User: The target is endoribonuclease YbeY from a Bacillota bacterium: MQLQLFYEQEFEGAGDLAFLVNQTAQAVEEAFSTSFPKECYNVIVASEGLVRQLNRDFRHNDSVTDVLSFPLGAGDEITGEIYICWRRVESQAQEYGHSRQREFCFLLVHGILHLLGYDHGEEPNPEMRAMEEKILARLNLGRV
The starting binder is a nanobody: EVQLVESGGGLVQAGGSLRLSCVASGITSISNLMAWYRQPPGNERDWVATIRIVYPSYADSVKGRFTVSRDNAKNTLYLQMNSLEPEDTATYYCWDGGRQIWGQGTLVTVSS

A model of the two together, with the target as the first chain:
Amino acid sequence: MQLQLFYEQEFEGAGDLAFLVNQTAQAVEEAFSTSFPKECYNVIVASEGLVRQLNRDFRHNDSVTDVLSFPLGAGDEITGEIYICWRRVESQAQEYGHSRQREFCFLLVHGILHLLGYDHGEEPNPEMRAMEEKILARLNLGRV
Amino acid sequence: EVQLVESGGGLVQAGGSLRLSCVASGITSISNLMAWYRQPPGNERDWVATIRIVYPSYADSVKGRFTVSRDNAKNTLYLQMNSLEPEDTATYYCWDGGRQIWGQGTLVTVSS
Repeated sequence: MQLQLFYEQEFEGAGDLAFLVNQTAQAVEEAFSTSFPKECYNVIVASEGLVRQLNRDFRHNDSVTDVLSFPLGAGDEITGEIYICWRRVESQAQEYGHSRQREFCFLLVHGILHLLGYDHGEEPNPEMRAMEEKILARLNLGRV
Repeated sequence: EVQLVESGGGLVQAGGSLRLSCVASGITSISNLMAWYRQPPGNERDWVATIRIVYPSYADSVKGRFTVSRDNAKNTLYLQMNSLEPEDTATYYCWDGGRQIWGQGTLVTVSS
């Protein structure tokens, strides 16, 4: 599995997320016991404005959201894209009492699992939640 | 039946501009991955531009002159072509990457 990190703009307090992105890819591979050699995703750290626009244009929902995942199929070297709203990382980390790094990795894992086929439209999805917890445990990010 | 129909081709003088459109029918939305290709007379089909969700990619020969965009509400892909050169003469094809289907093409001729 290859993840490529991009920023829509500079985000105060985001720091360098590349290490976390790479660690998350490894944790996913370990949890599934496979390398996913055909999965190549762009991960975009995005503004509220961009995720609202994408949610409206591709999901017909004119609202801000925390993460959006888009399959691209086999016709390109990039097989999926994941957009993570940085403001939602900040606000949700504060609300839940977690680090911003832990919240970012949670949203990234959530986005990856949707691209891997956990996208059945029903929430909560118990199998997806169990896999999210398994992957996050491997990242050893603080729970407090 | 899903079909892609390109339009906006024609004859234009070097330095001119054209806007190509690709309208999808038989579906409710174009795919997340869309592209433009072109086939110069007597040559193979060449990649021109790809648009994913937000960020396009361009062949080096068209960077700065061509702009790809999408309008999901209209199920339409666009190619704005500026500063056209005789080497841009080709049949231009729309490609839906998710469905892996091609349009019929629209001819662009750039005269010197």
Where does it sit?

Advisor: The site spans the target's helical Leu54, Asp57 and Phe58, strand residues including Phe6, Ile44, Phe70, Glu81 and Tyr83, and a loop from Leu72 to Ile78. Nanobody numbering is sequential along the chain. All structures and binding changes here are computed, not measured.

User: What does p.Asn32Tyr + p.Val54Thr + p.Gly98Asp do to the nanobody?

Advisor: In CDR1, Asn32 touches the target's Phe70 and hydrogen-bonds to its Pro71 backbone. Val54 in CDR2 meets target Leu54 and Tyr83, while Gly98 in CDR3 has no lasting contact. The mutant is predicted to bind better and becomes the parent, the design to beat. Tyr32 lies against Phe58, Phe70 and Pro71, Thr54 hydrogen-bonds to Tyr83, and Asp98 stays unengaged. Aromatic packing and the new bond may both help, but their shares cannot be separated.

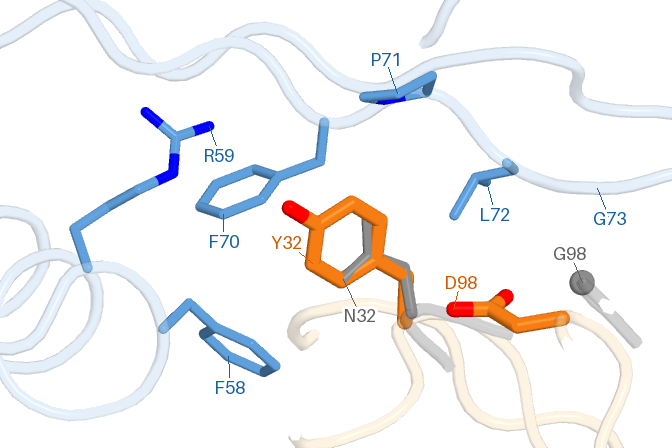
p.Asn32Tyr and p.Gly98Asp near target Phe58, Phe70 and Pro71, with old side chains gray, new ones orange and target residues blue. Each close-up shows one of several predicted models, with close polar atoms joined by dashes; the text counts only contacts that most of the models share.

User: What about p.Ile53Gly?

Advisor: Ile53 in CDR2 nestles among the target's Leu54, Phe58, Phe70 and Tyr83. The predicted effect is strongly negative, and no reliable binding arrangement emerges. Glycine probably leaves this hydrophobic pocket empty and loosens the loop.

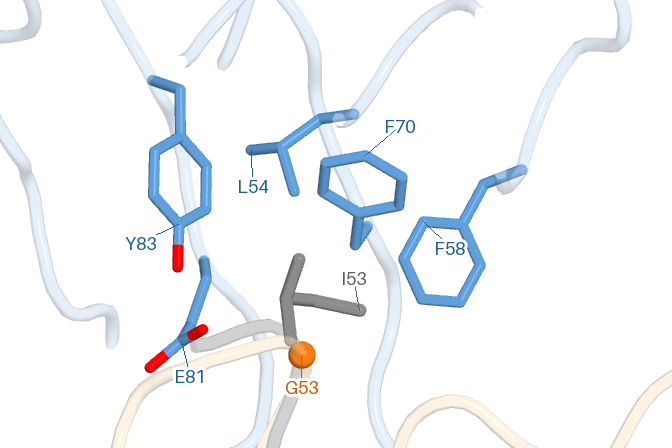
p.Ile53Gly overlaid on the parent's pose, with target Leu54, Phe58, Phe70 and Tyr83.

User: And p.Ile30Val + p.Ser31Val + p.Arg52Ala?

Advisor: In CDR1, Ile30 rests on target Phe58 and Ser31 grazes it. Arg52 in CDR2 contacts the target's Leu72, Ile78 and Glu81 and forms a salt bridge with Asp76. The combination is expected to hurt, and its placement is uncertain. Losing arginine is a plausible cause, though the valines may contribute.

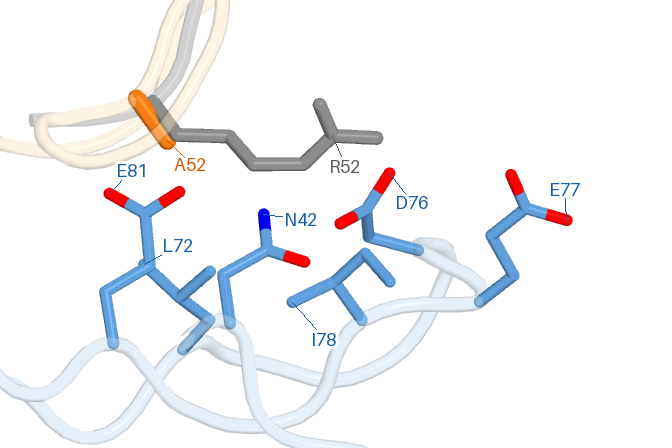
p.Arg52Ala overlaid on the parent's pose, with target Leu72, Asp76, Ile78 and Glu81.

User: What happens with p.Arg52Gly alone?

Advisor: This removes the same Asp76 salt bridge and surrounding contacts. The mutant is predicted to bind far worse, with no dependable pose. A long, positive side chain seems suited to this acidic spot, although glycine's flexibility may add to the cost.

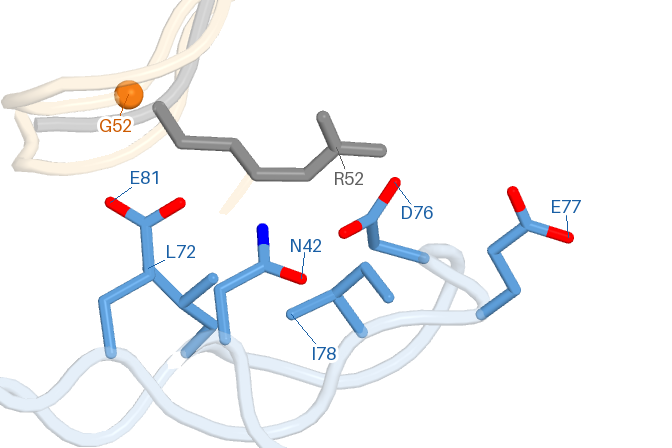
p.Arg52Gly overlaid on the parent's pose, with target Leu72, Asp76, Ile78 and Glu81.

User: How does p.Asp98Asn fare?

Advisor: The binder's Asp98 has no persistent partner on the target. Swapping its acid for an amide is expected to hurt greatly, and the complex cannot be modelled with confidence. The contacts do not explain this.

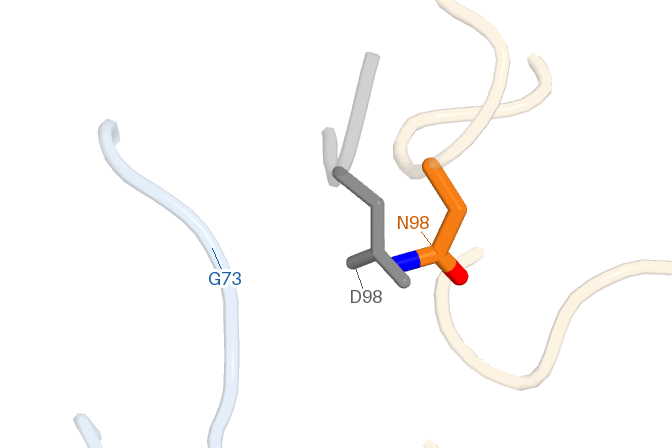
p.Asp98Asn with target Gly73.

User: What of p.Tyr32Lys + p.Gly97Ile + p.Asp98Leu?

Advisor: Tyr32 covers the target's Phe58, Phe70 and Pro71, while neither CDR3 residue holds a contact. The predicted effect is large and negative, leaving the pose unresolved. Lysine may suit the aromatic patch poorly, but replacing Asp98 could be enough by itself.

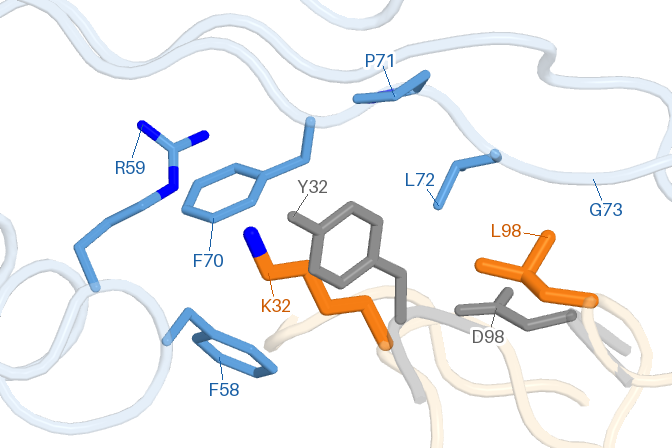
p.Tyr32Lys and p.Asp98Leu overlaid on the parent's pose, with target Phe58, Phe70 and Pro71.

User: And p.Leu33Arg?

Advisor: Leu33 in CDR1 lies against Gly73 and Asp76 of the target's loop. The substitution is expected to help, and it is carried forward. Arg33 hydrogen-bonds to the target's Leu72 backbone and touches Gly75 and Asp76. Exposed backbone and a nearby acid probably favor a positive hydrogen-bond donor over leucine.

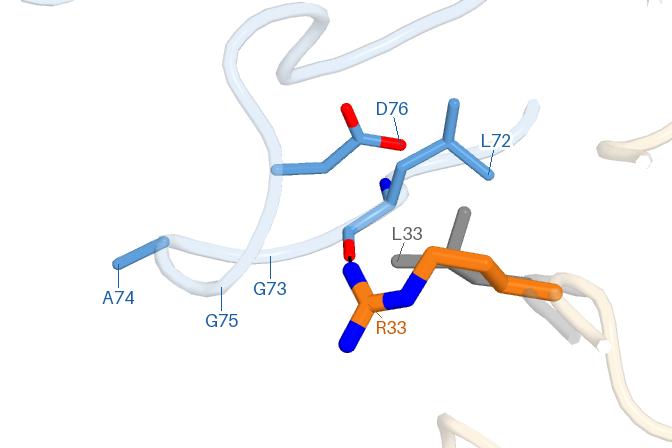
p.Leu33Arg beside the target loop from Leu72 to Asp76.

User: What does p.Tyr55Arg do?

Advisor: Tyr55 in CDR2 sits on the target's strand residues Phe6 and Ile44. This mutant is predicted to bind much better and becomes the parent. Arg55 keeps both contacts and adds Asn42 and Glu81, while the binder's Ile53 gains a backbone hydrogen bond to Glu81. A long, flexible chain may let CDR2 settle closer than a rigid ring does.

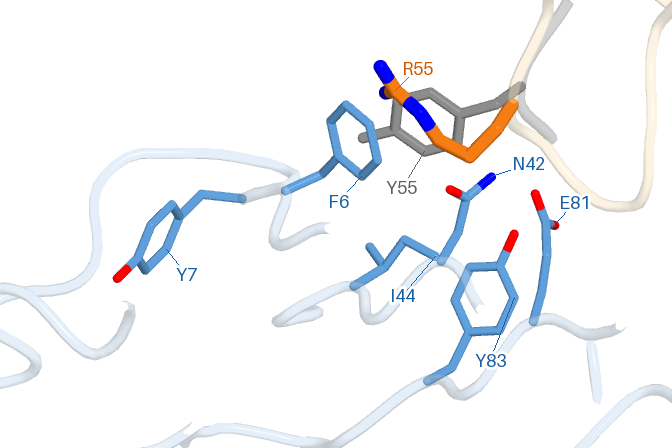
p.Tyr55Arg with target Phe6, Asn42, Ile44 and Glu81.

User: How about p.Arg33Tyr + p.Thr50Asn + p.Arg55Lys?

Advisor: In this parent, Arg33 bonds to the target's Leu72 backbone and also salt-bridges Asp76. Thr50 in CDR2 brushes Asp76, and Arg55 has its four strand contacts. The set is expected to hurt badly, and no trustworthy pose results. Losing Arg33's polar links may matter, but no substitution can be singled out.

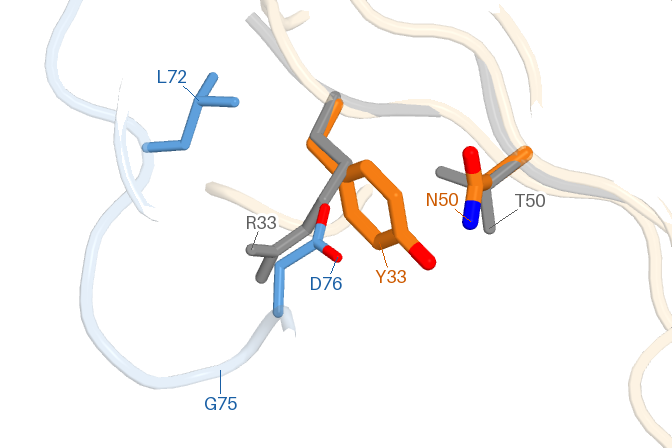
p.Arg33Tyr and p.Thr50Asn overlaid on the parent's pose, with target Leu72, Gly75 and Asp76.

User: And p.Ile30Ala + p.Ile53Leu + p.Arg55Ala?

Advisor: Ile30 touches target Asp57 and Phe58, Ile53 fills the hydrophobic pocket, and Arg55 spans the strands. The predicted effect is sharply negative, with the binder's position unclear. The alanines presumably give up packing, so this says little about leucine itself.

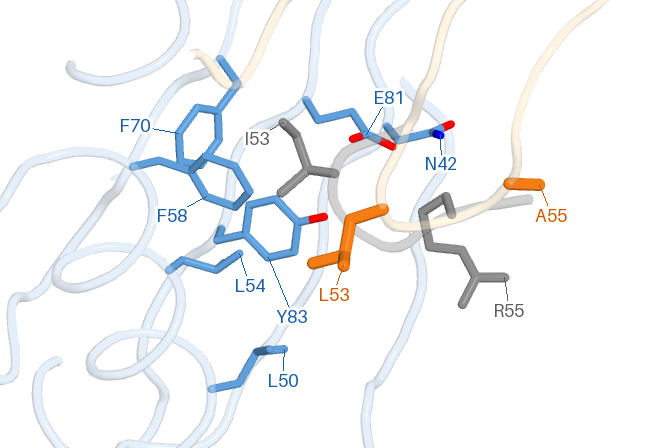
p.Ile53Leu and p.Arg55Ala with target Asn42, Leu54, Phe58, Phe70 and Tyr83.

User: What about p.Arg55Met?

Advisor: Arg55 contacts the target's Phe6, Asn42, Ile44 and Glu81. The predicted effect is neutral, so the parent stays. Uncharged Met55 reaches all four, suggesting that length and flexibility matter more here than charge.

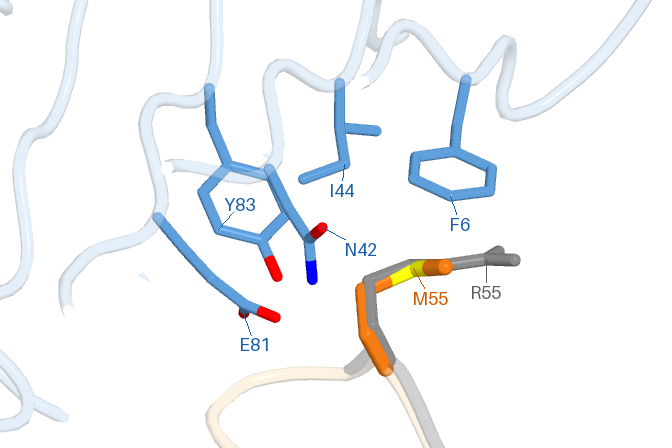
p.Arg55Met with target Phe6, Asn42, Ile44 and Glu81.

User: What follows from p.Arg33Gln + p.Thr54Tyr + p.Arg55Tyr?

Advisor: Arg33 holds the target's loop and Arg55 its strands. Thr54 touches target Leu54 and hydrogen-bonds to Tyr83 through both side chain and backbone. The mutant is predicted to bind far worse. Gln33 merely touches Asp76, and Tyr55 reaches only Phe6. Tyr54 meets target Leu50 and Tyr83 but keeps just the backbone bond. The losses probably add up, and tyrosine at 55 has already trailed arginine on its own.

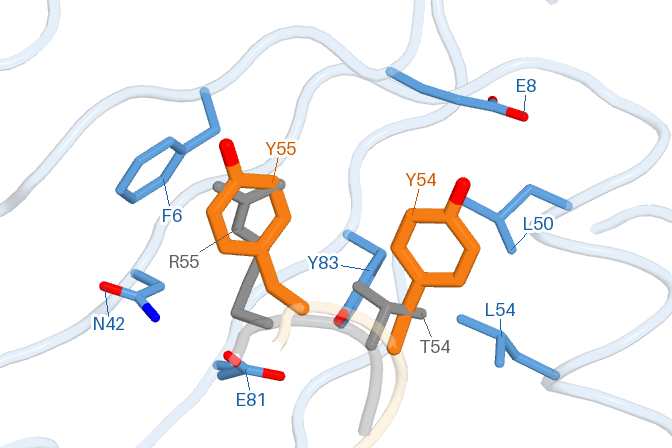
p.Thr54Tyr and p.Arg55Tyr with target Phe6, Leu50, Leu54 and Tyr83.

User: And p.Gly97Met?

Advisor: Gly97 in CDR3 makes no regular contact. The mutant is predicted to bind about as well as the parent, which is retained. Met97 reaches target Gly75 and Asp76, while Arg33 loses its salt bridge and moves its hydrogen bond to the Gly73 backbone. Gains and losses may cancel.

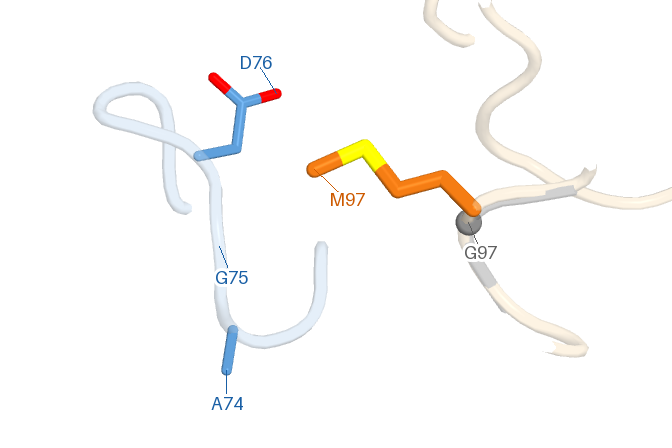
p.Gly97Met with target Ala74, Gly75 and Asp76.

User: How does p.Tyr32Phe do?

Advisor: Tyr32 now lies against the target's Phe58, Phe70, Pro71 and Leu72. Removing its hydroxyl is expected to hurt. Phe32 touches the same four residues, so the contacts leave the difference unexplained.

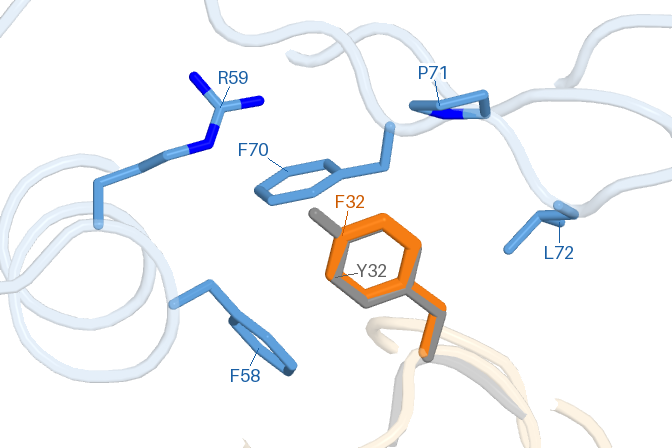
p.Tyr32Phe with target Phe58, Phe70, Pro71 and Leu72.

User: What about p.Thr50Asn by itself?

Advisor: The binder's Thr50 only skims target Asp76. The predicted effect is negative. Asn50 is just as peripheral, but Arg33 loses its salt bridge to Asp76 and Arg55 loses contact with Asn42. Threonine may help position the residues that touch the target.

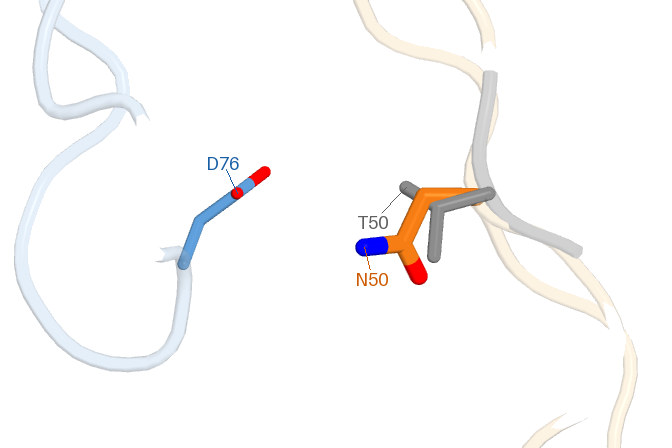
p.Thr50Asn with target Asp76.

User: And p.Arg33Leu?

Advisor: Arg33 supplies the hydrogen bond to the target's Leu72 backbone and a salt bridge to Asp76. With leucine restored, the mutant is predicted to bind much worse. Leu33 still touches Asp76 but can form neither link, which probably explains the drop.

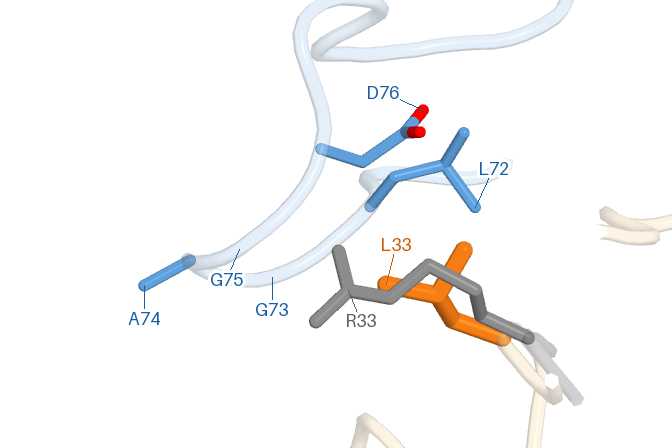
p.Arg33Leu beside the target loop from Leu72 to Asp76.

User: Which design is best overall?

Advisor: The one carrying p.Asn32Tyr + p.Leu33Arg + p.Val54Thr + p.Tyr55Arg + p.Gly98Asp. It is predicted to bind far better than the start, with a confidently modelled interface.

Its sequence is: EVQLVESGGGLVQAGGSLRLSCVASGITSISYRMAWYRQPPGNERDWVATIRITRPSYADSVKGRFTVSRDNAKNTLYLQMNSLEPEDTATYYCWDGDRQIWGQGTLVTVSS

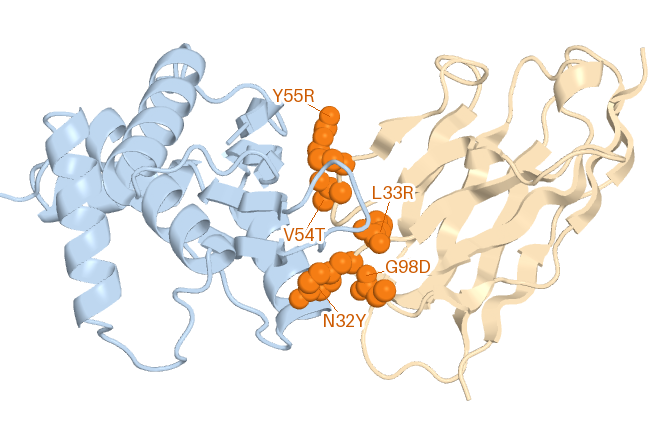
The whole final complex, with the target pale blue, the binder pale orange and side chains differing from the start as orange spheres.

User: What does this target want from a binder?

Advisor: The predictions favor an interface carried by CDR1 and CDR2. The target's hydrophobic patch around Phe58 and Phe70 takes Ile53 and Tyr32, with tyrosine preferred to phenylalanine. Its Asp76 loop suits arginines at binder positions 33 and 52, which offer charge, reach and hydrogen bonding. The strands around Phe6 and Ile44 favor a long, flexible residue at 55, either arginine or methionine. Thr54 supplies a hydrogen bond to target Tyr83, though its benefit is never isolated.

The predictions argue against glycine at 52 or 53, leucine at 33 and tyrosine at 55. They also favor keeping Thr50 and Asp98, where asparagine is expected to hurt even though neither residue has much direct contact with the target.